# Designing a nanobody against a muconolactone isomerase domain-containing protein

Target, a muconolactone isomerase domain-containing protein from Actinomycetota: MKFLVVWKMEISRLSAEMMKTVLRMPDYARPLEESGKVIGRYHIVGYHGGAWIFDVGSNDELEMLLAQAPVYNFSHFDVYPLADMSSLPVMPPPDADAAAEG

Starting nanobody (both chains are numbered sequentially, with no antibody scheme): QVQLQESGGGLVQAGGSLRLSCVASGRSISTLIMVWFRQAPGKERKFVAAIIERETVYAESVKGRFTISRDNAKNTVHLQMNSLKPEDTAVYYCHSLDLRRLLTYWGKGTQVTVSS

Structure prediction before any mutation:
């Protein structure tokens, strides 16, 4: 199951303990990418945050992974479940009789 | 690639002051979380102070004595250390986190020694 997760960190009033947890974000993210639980990561321009694509087995698994994120307690999370889209049809080429020459 | 280079360490008597600098190259520090850590001999690296945009955060042991600041025009972060104590003796490391790419960078460190 795929989810778009948009997360944005609130930086005001960060404590030293909170900052130490933020510094663990690479260690949180690395195994999720390596295991295929996070299949895409994008930075949100203008924010301290990201748009991450999770591929997990259930809503419960996603919630557990987000709750484990170092930034969980000082970020806002928007979650959008995703479904696959159909492939676009290929337009047929122009009829070969249009190339007929005299 | 970001490279970080610390300077300003040295030997100082207790009660004295030092100003550490960390010059970054490779990209602007304005978008990075910039952090000072320190490591006493035989101990783990410990958080000292951090700055993100205009927000600053300090370890309790240095609050009121140390001030972190940044100069974006010079791509430099400073740590002003006042009222130094022998327990502040450590190698001080500049560290950065790029939340955009989840990449971290470390400087090579600068030694601060506070004599009693």
């Amino acid at each position: 199951m795929k989810f778009l997760v948009v997360w944005k960190m609130e930086i005001s009033r960060l404590s030293a303990e909170m900052m130490k947890t933020v510094l663990r974000m690479p260690d949180y993210a690395r195994p999720l990418e390596e295991s295929g639980k996070v299949i895409g990561r994008y930075h949100i321009v203008g924010y301290h945050g990201g748009a991450w694509i999770f591929d997990v087995g259930s809503n419960d698994e996603l919630e557990m992974l987000l709750a484990q994120a170092p930034v969980y307690n000082f970020s806002h999370f928007d979650v959008y479940p995703l479904a696959d889209m159909s492939s676009l049809p290929v337009m047929p080429p122009p009829d070969a009789d249009a190339a007929a020459e005299g | 690639q970001v490279q970080l280079q610390e300077s300003g360490g040295g030997l100082v008597q207790a009660g004295g002051s030092l100003r550490l600098s960390c010059v970054a190259s490779g990209r602007s520090i304005s978008t990075l979380i910039m952090v000072w850590f320190r490591q006493a001999p035989g101990k783990e690296r410990k958080f000292v102070a951090a700055i993100i945009e205009r927000e600053t955060v300090y370890a309790e042991s240095v609050k009121g004595r140390f001030t972190i600041s940044r100069d974006n025009a010079k791509n430099t972060v400073h740590l002003q250390m006042n009222s130094l104590k022998p327990e502040d003796t450590a190698v001080y490391y500049c560290h950065s986190l790029d939340l955009r790419r989840l990449l971290t960078y470390w400087g090579k460190g600068t030694q601060v020694t506070v004599s009693s």

All structures and binding effects described here come from computation, not from measurement.

## Round 1

How does the starting nanobody respond to T31D+I52S+R100Y?

Prediction: It binds far more weakly. Originally, I52 in CDR2 packs against target I11 and H48, R100 in CDR3 lies against target H43, and T31 in CDR1 has no steady partner. The variant cannot be placed reliably on the target, and the three changes cannot be judged separately.

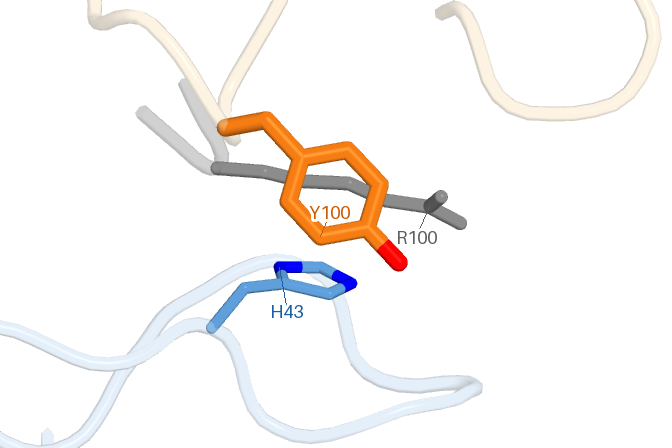
R100Y near target H43, with the old side chain in gray, the new one in orange and target residues in blue. Throughout, dashed lines are the polar contacts of just the one model drawn; the text counts only contacts that most of the models share.

## Round 2

What does T104W do in CDR3?

Prediction: The calculation disfavors it. T104 only grazes P26 on the target's helix, and with tryptophan no dependable pose emerges. The large indole ring may not fit at this edge of the interface.

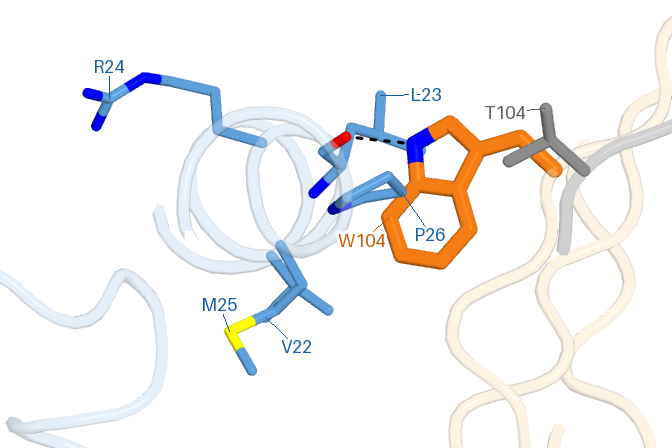
T104W beside target V22, L23, R24, M25 and P26.

## Round 3

What happens with I52S alone?

Prediction: Binding is much weaker. Isoleucine offers a nonpolar surface to target I11 and H48, which the small, polar serine can hardly supply. The variant has no trustworthy pose, suggesting that this packing helps anchor CDR2.

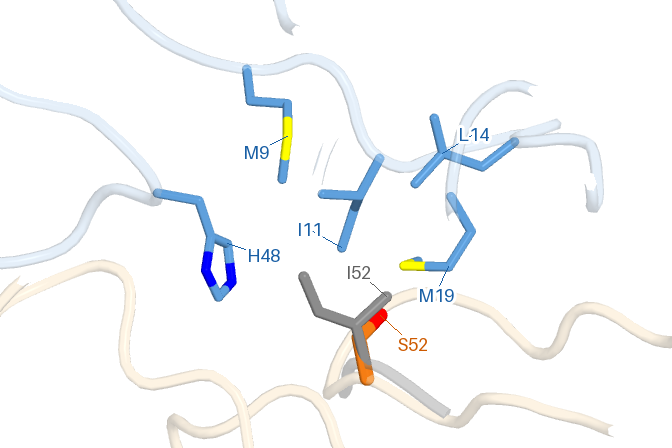
I52S laid onto the earlier design's pose, with target M9, I11, L14, M19 and H48.

## Round 4

How does L97F fare in CDR3?

Prediction: It is strongly disfavored. L97 rests on V22, L23 and P26 of the target's helix, whereas the variant's placement is uncertain. Phenylalanine is also hydrophobic, so the likelier difficulty is its larger, rigid shape.

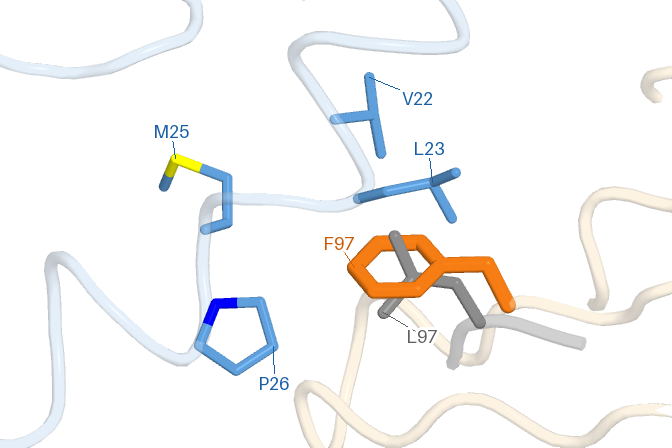
L97F with target V22, L23, M25 and P26.

## Round 5

What is the effect of I33V in CDR1?

Prediction: The nanobody binds more weakly. Valine still contacts target M19, as isoleucine does, but with one carbon fewer it probably covers the methionine less fully. Elsewhere, binder F47 loses target K20, while binder E55 picks up target L14.

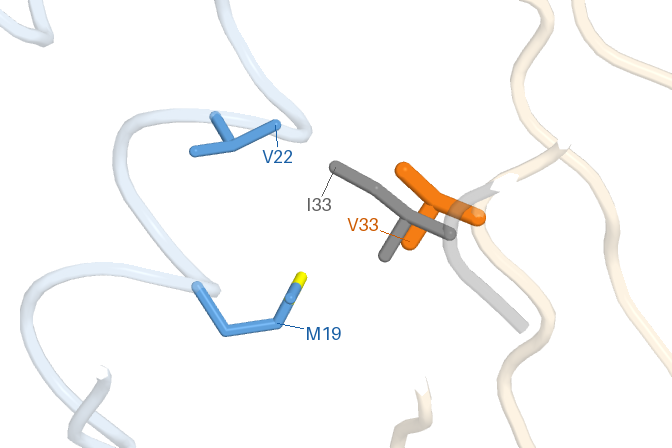
I33V next to target M19 and V22.

## Round 6

Where does I52V+L97D+L99H lead?

Prediction: It leads to far weaker binding. The original binder residues all make packing contacts: I52 with target I11 and H48, L97 with target V22, L23 and P26, and L99 with target M9. No reliable pose remains. Burying aspartate against a nonpolar helix could be costly, though that change is not isolated.

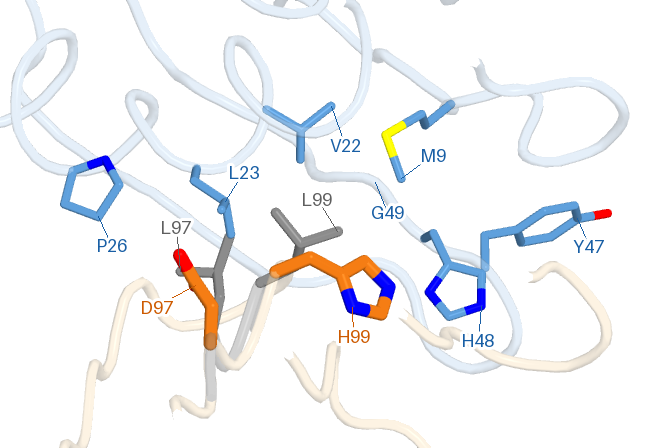
L99H and L97D laid onto the earlier design's pose, with target M9, V22, L23, P26, H48 and nearby residues.

## Round 7

How does I52V+V57L+R100Q compare with the starting design?

Prediction: The calculation strongly disfavors it. The changes shorten the side chain against target I11 and H48, enlarge the one against target L14, S15 and A16, and remove the charge beside target H43. Without a credible pose, it is unclear which matters most.

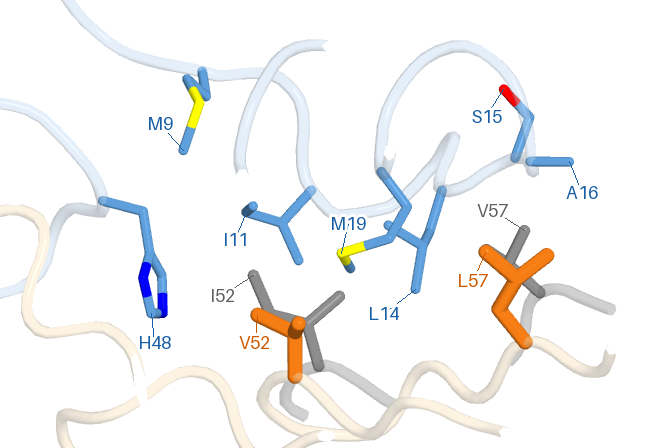
V57L and I52V with target I11, L14, S15, A16, H48 and nearby residues.

## Round 8

What follows from L99I in CDR3?

Prediction: Binding weakens. Leucine reaches M9 on a target strand, while isoleucine contacts M25 on the helix instead. The two are equally large and similarly hydrophobic, so branching closer to the backbone presumably suits this spot less well.

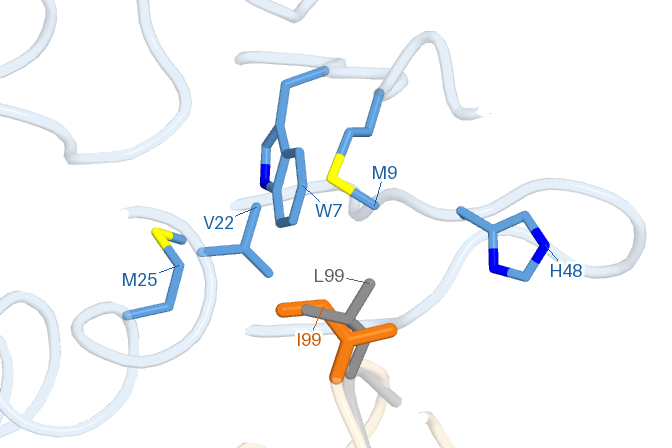
L99I among target W7, M9, V22, M25 and H48.

## Round 9

What does E55V do in CDR2?

Prediction: The nanobody binds more tightly. Glutamate lies against I11 and S12 in a target loop, and valine keeps only I11. A compact nonpolar side chain is probably a better neighbor for isoleucine than a carboxylate that prefers water. E55V is carried forward into the best design so far.

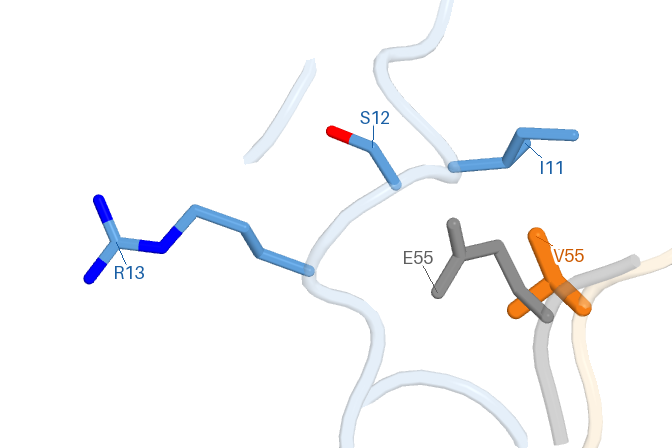
E55V beside target I11, S12 and R13.

## Round 10

On that background, how does I52Y+V55P+L102F fare?

Prediction: It is heavily disfavored. Y52 keeps target I11 and H48, and F102 in CDR3 adds target W7 to leucine's partners M25, P26 and W52. However, P55 only brushes the target I11 that valine packs against.

The pose also shifts. Binder E53 loses its hydrogen bond to target H48, binder F47 loses target K20, and binder V35 trades target L23 for M19. These rearrangements may outweigh the added contact, but no single change can be blamed.

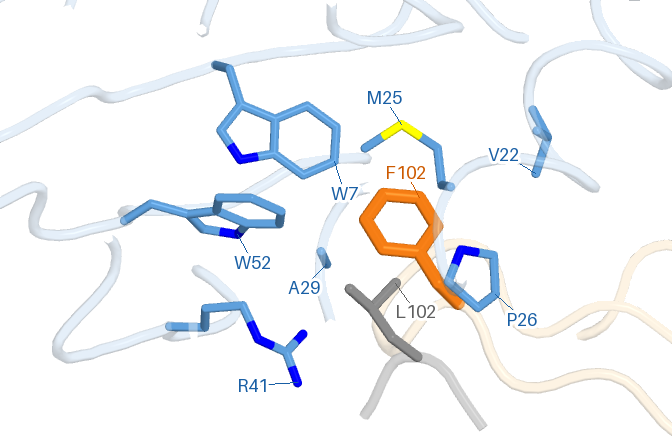
L102F with target W7, M25, P26, W52 and nearby residues.

## Round 11

What happens to CDR3 with L97F+R101K+L102I?

Prediction: Binding is far weaker than for the best design so far. L97 and L102 normally cover the target's helix from V22 to P26, while R101 hardly meets target R41. The variant has no dependable pose. L97F was damaging alone in round 4 and could account for this, leaving the other changes unresolved.

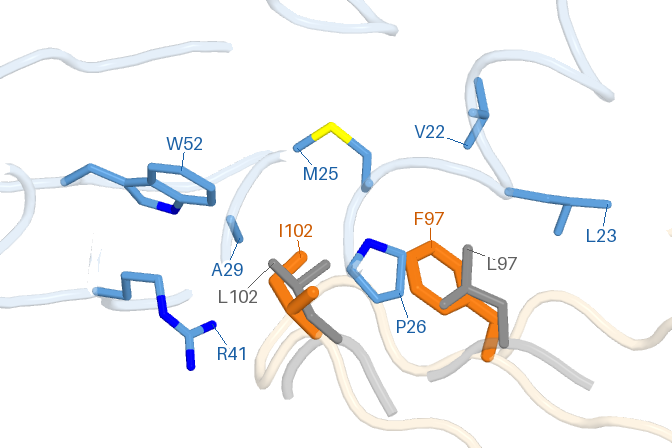
L102I and L97F with target V22, L23, M25, P26, R41, W52 and A29.

## Round 12

How does L102V alone affect binding?

Prediction: It weakens binding greatly. Valine keeps target M25 and P26 and adds A29 and R41, but loses target W52. Binder T104 also settles against target P26. The shorter side chain may fill the space between helix and sheet poorly, despite having more neighbors.

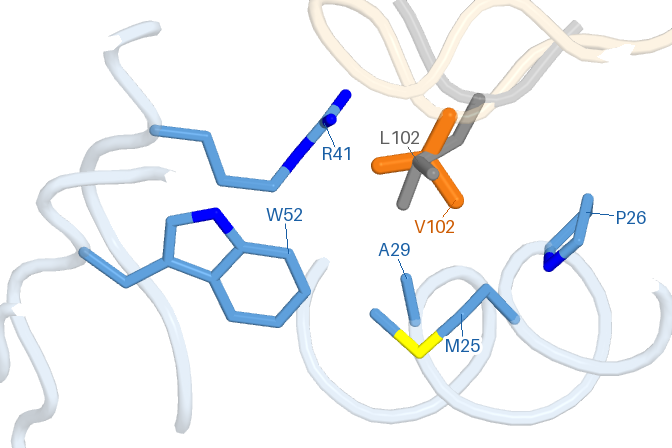
L102V with target M25, P26, A29, R41 and W52.

## Round 13

And L102T, at the same position?

Prediction: This too is strongly disfavored. Threonine keeps target M25 and P26 and hydrogen-bonds to target R41, while binder H95 and T104 gain target L23 and P26, respectively. Like valine, it loses target W52. A polar contact apparently cannot replace leucine's reach and nonpolar bulk.

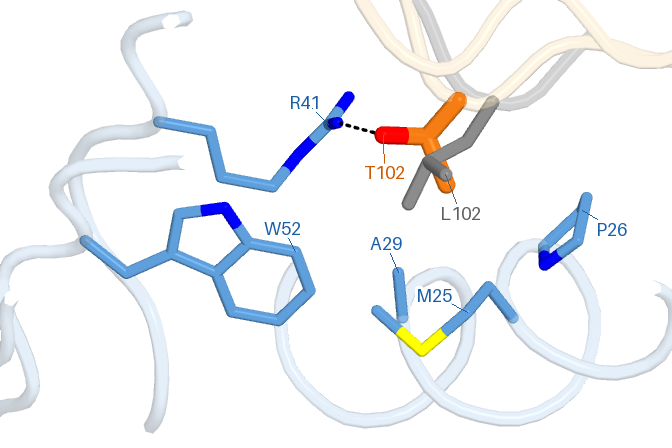
L102T with target M25, P26, A29, R41 and W52.

## Round 14

What is the effect of L103K in CDR3?

Prediction: The calculation favors it. Leucine has no steady target contact, and lysine only skims target P26. The gains lie elsewhere: binder H95 packs against target L23, and binder R100 makes a backbone hydrogen bond to target R41. Lysine may help indirectly by altering how the loop sits. L103K joins E55V in the best design so far.

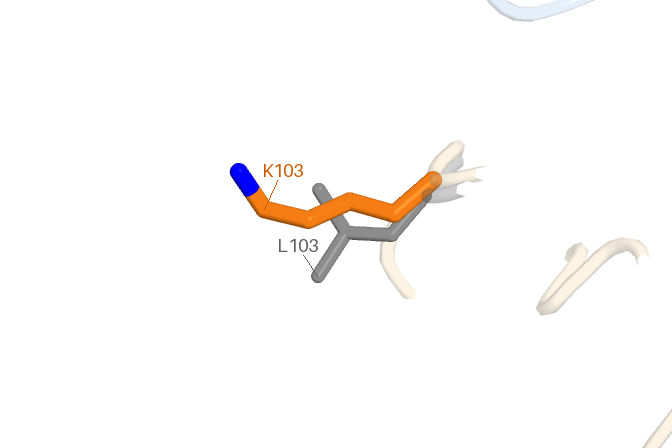
L103K, with no target residue close enough to be drawn.

## Round 15

What comes of adding E53D+L97V+R101Q?

Prediction: Binding becomes tighter. D53 in CDR2 keeps glutamate's hydrogen bond and packing with target H48 but gives up I11. V97 holds target L23 and P26 while releasing V22. Q101 has no steady contact, where arginine faintly touched target R41, so it may relieve repulsion between positive charges.

Binder L102 gains target A29 and a backbone hydrogen bond to R30, but loses M25. Binder I33 gains target L23 as binder H95 loses it, and binder L99 loses target W7. The credit belongs to the three changes together, and all are carried forward.

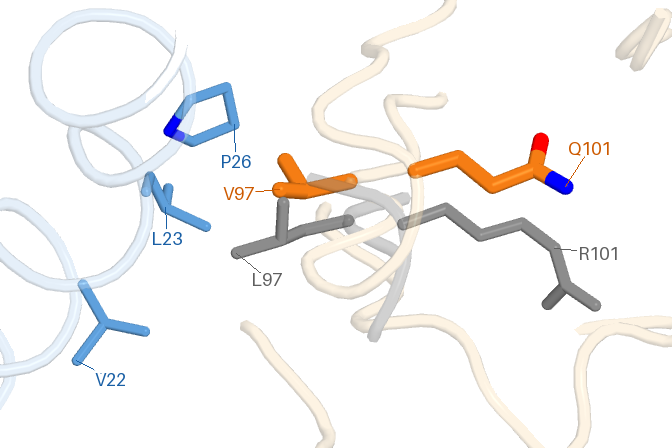
L97V and R101Q with target V22, L23 and P26.

## Round 16

How does V97F fare on this background?

Prediction: It is disfavored. Phenylalanine adds target V22 to valine's L23 and P26. Binder D53, L99 and L102 gain target I11, H48 and M25, respectively. Yet binder I33 loses target L23, L99 loses target M25, and R100 loses its backbone hydrogen bond to target R41. In keeping with round 4, the ring seems to disturb the fit around it.

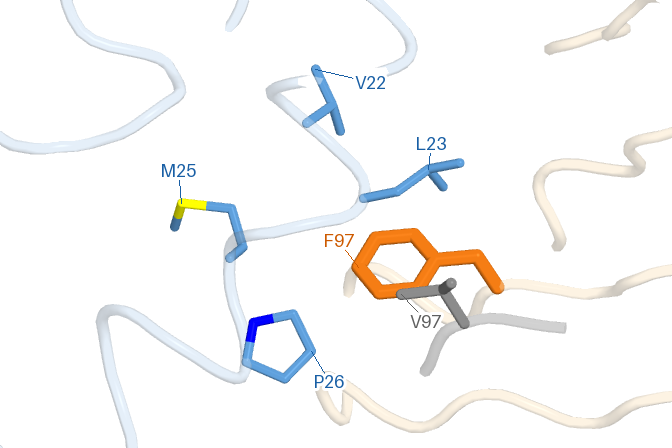
V97F against target V22, L23, M25 and P26.

## Round 17

What does L102F do as a single change?

Prediction: The variant binds more weakly than the best design so far. Phenylalanine retains target P26, A29 and R41 and adds M25 and W52, while binder L99 gains target V22. The backbone hydrogen bond to target R30 disappears, however. Touching W52 is evidently not enough, and leucine's size and shape seem to fit better than either a ring or a shorter chain.

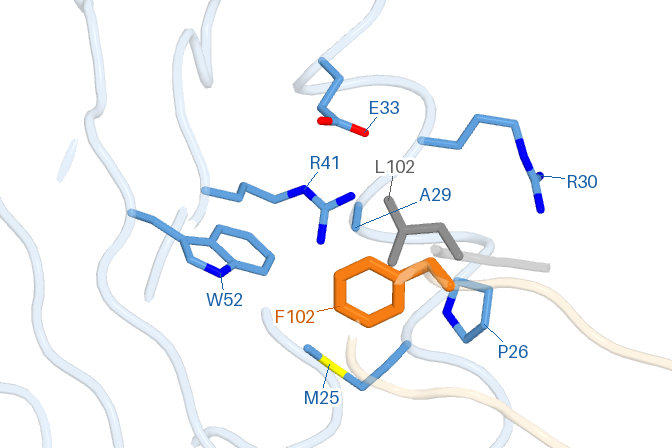
L102F with target M25, P26, A29, R30, R41, W52 and E33.

## Round 18

How does the nanobody respond to L99K?

Prediction: It binds far more weakly. Leucine now packs against target M25, whereas lysine makes only glancing contact with target H43 and H48. Binder I33 and V97 both lose target L23. Binder L102 trades target A29 for M25 and W52, and Q101 gains a backbone hydrogen bond to target R41. A charged side chain probably suits this methionine-lined patch poorly.

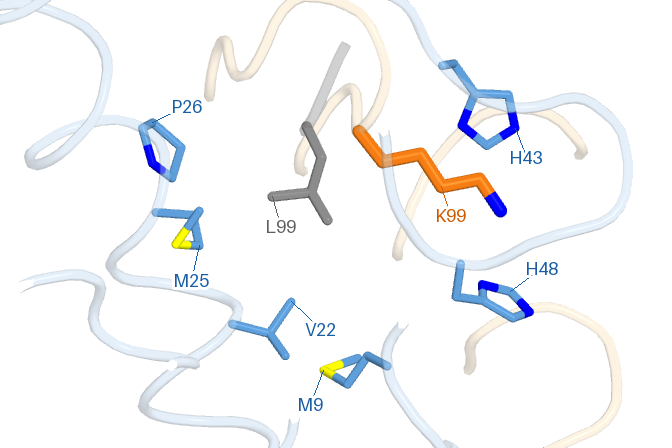
L99K with target M9, M25, H43, H48 and nearby residues.

## Round 19

What is the effect of D53Q?

Prediction: Binding is essentially unchanged. Glutamine still packs against target H48 but lacks aspartate's hydrogen bond, and binder L99 gains target P26. That hydrogen bond therefore appears dispensable here, or its loss is offset. The best design so far keeps D53.

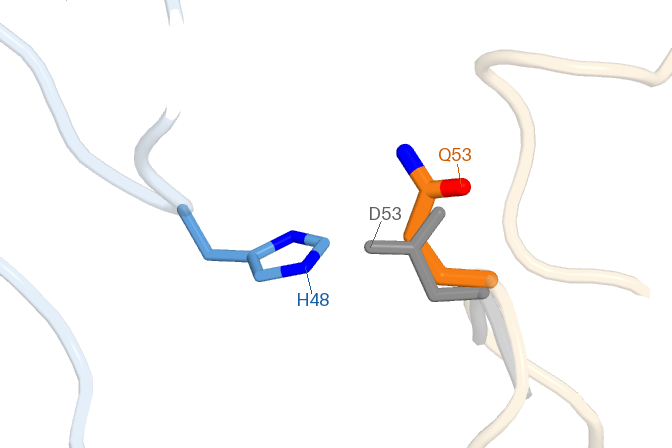
D53Q beside target H48.

## The best design and what the target wants

The best design overall comes from round 15 and carries E53D+E55V+L97V+R101Q+L103K. It has a confidently modelled interface and is predicted to bind far more tightly than the starting nanobody.

Final sequence: QVQLQESGGGLVQAGGSLRLSCVASGRSISTLIMVWFRQAPGKERKFVAAIIDRVTVYAESVKGRFTISRDNAKNTVHLQMNSLKPEDTAVYYCHSVDLRQLKTYWGKGTQVTVSS

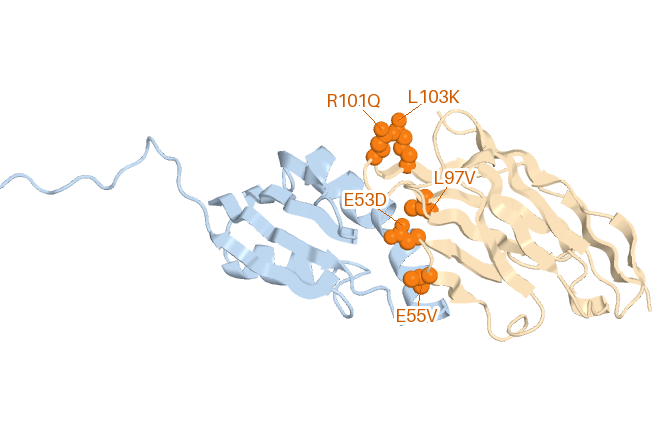
The whole final complex, with the target in pale blue, the binder in pale orange and side chains that differ from the start as orange spheres.

The predictions favor well-fitted nonpolar side chains along the target's helix. Binder I33, V35, F37, F47 and A50 together cover target A16, M19, K20 and L23. Of these, only position 33 is varied, and isoleucine is preferred to valine.

In CDR3, the calculation favors a modest aliphatic residue at 97, against target L23 and P26, and leucine at both 99 and 102. L99 lies against target M25, and L102 against target P26, A29 and R41. Backbone hydrogen bonds link binder R100 to target R41 and binder L102 to target R30. Lysine is favored over leucine at 103, which has little direct contact.

In CDR2, the predictions favor I52 and V55 as nonpolar partners for target I11, while binder V57 covers target L14 to A16 and M19. Position 53, beside target H48, accepts aspartate or glutamine about equally.

The changes to avoid, according to the calculation, are serine at 52, phenylalanine at 97, isoleucine or lysine at 99, valine, threonine or phenylalanine at 102, and tryptophan at 104. Extra contacts often accompany weaker predicted binding, so a side chain is best judged by how well it fits and whether it preserves the interactions around it.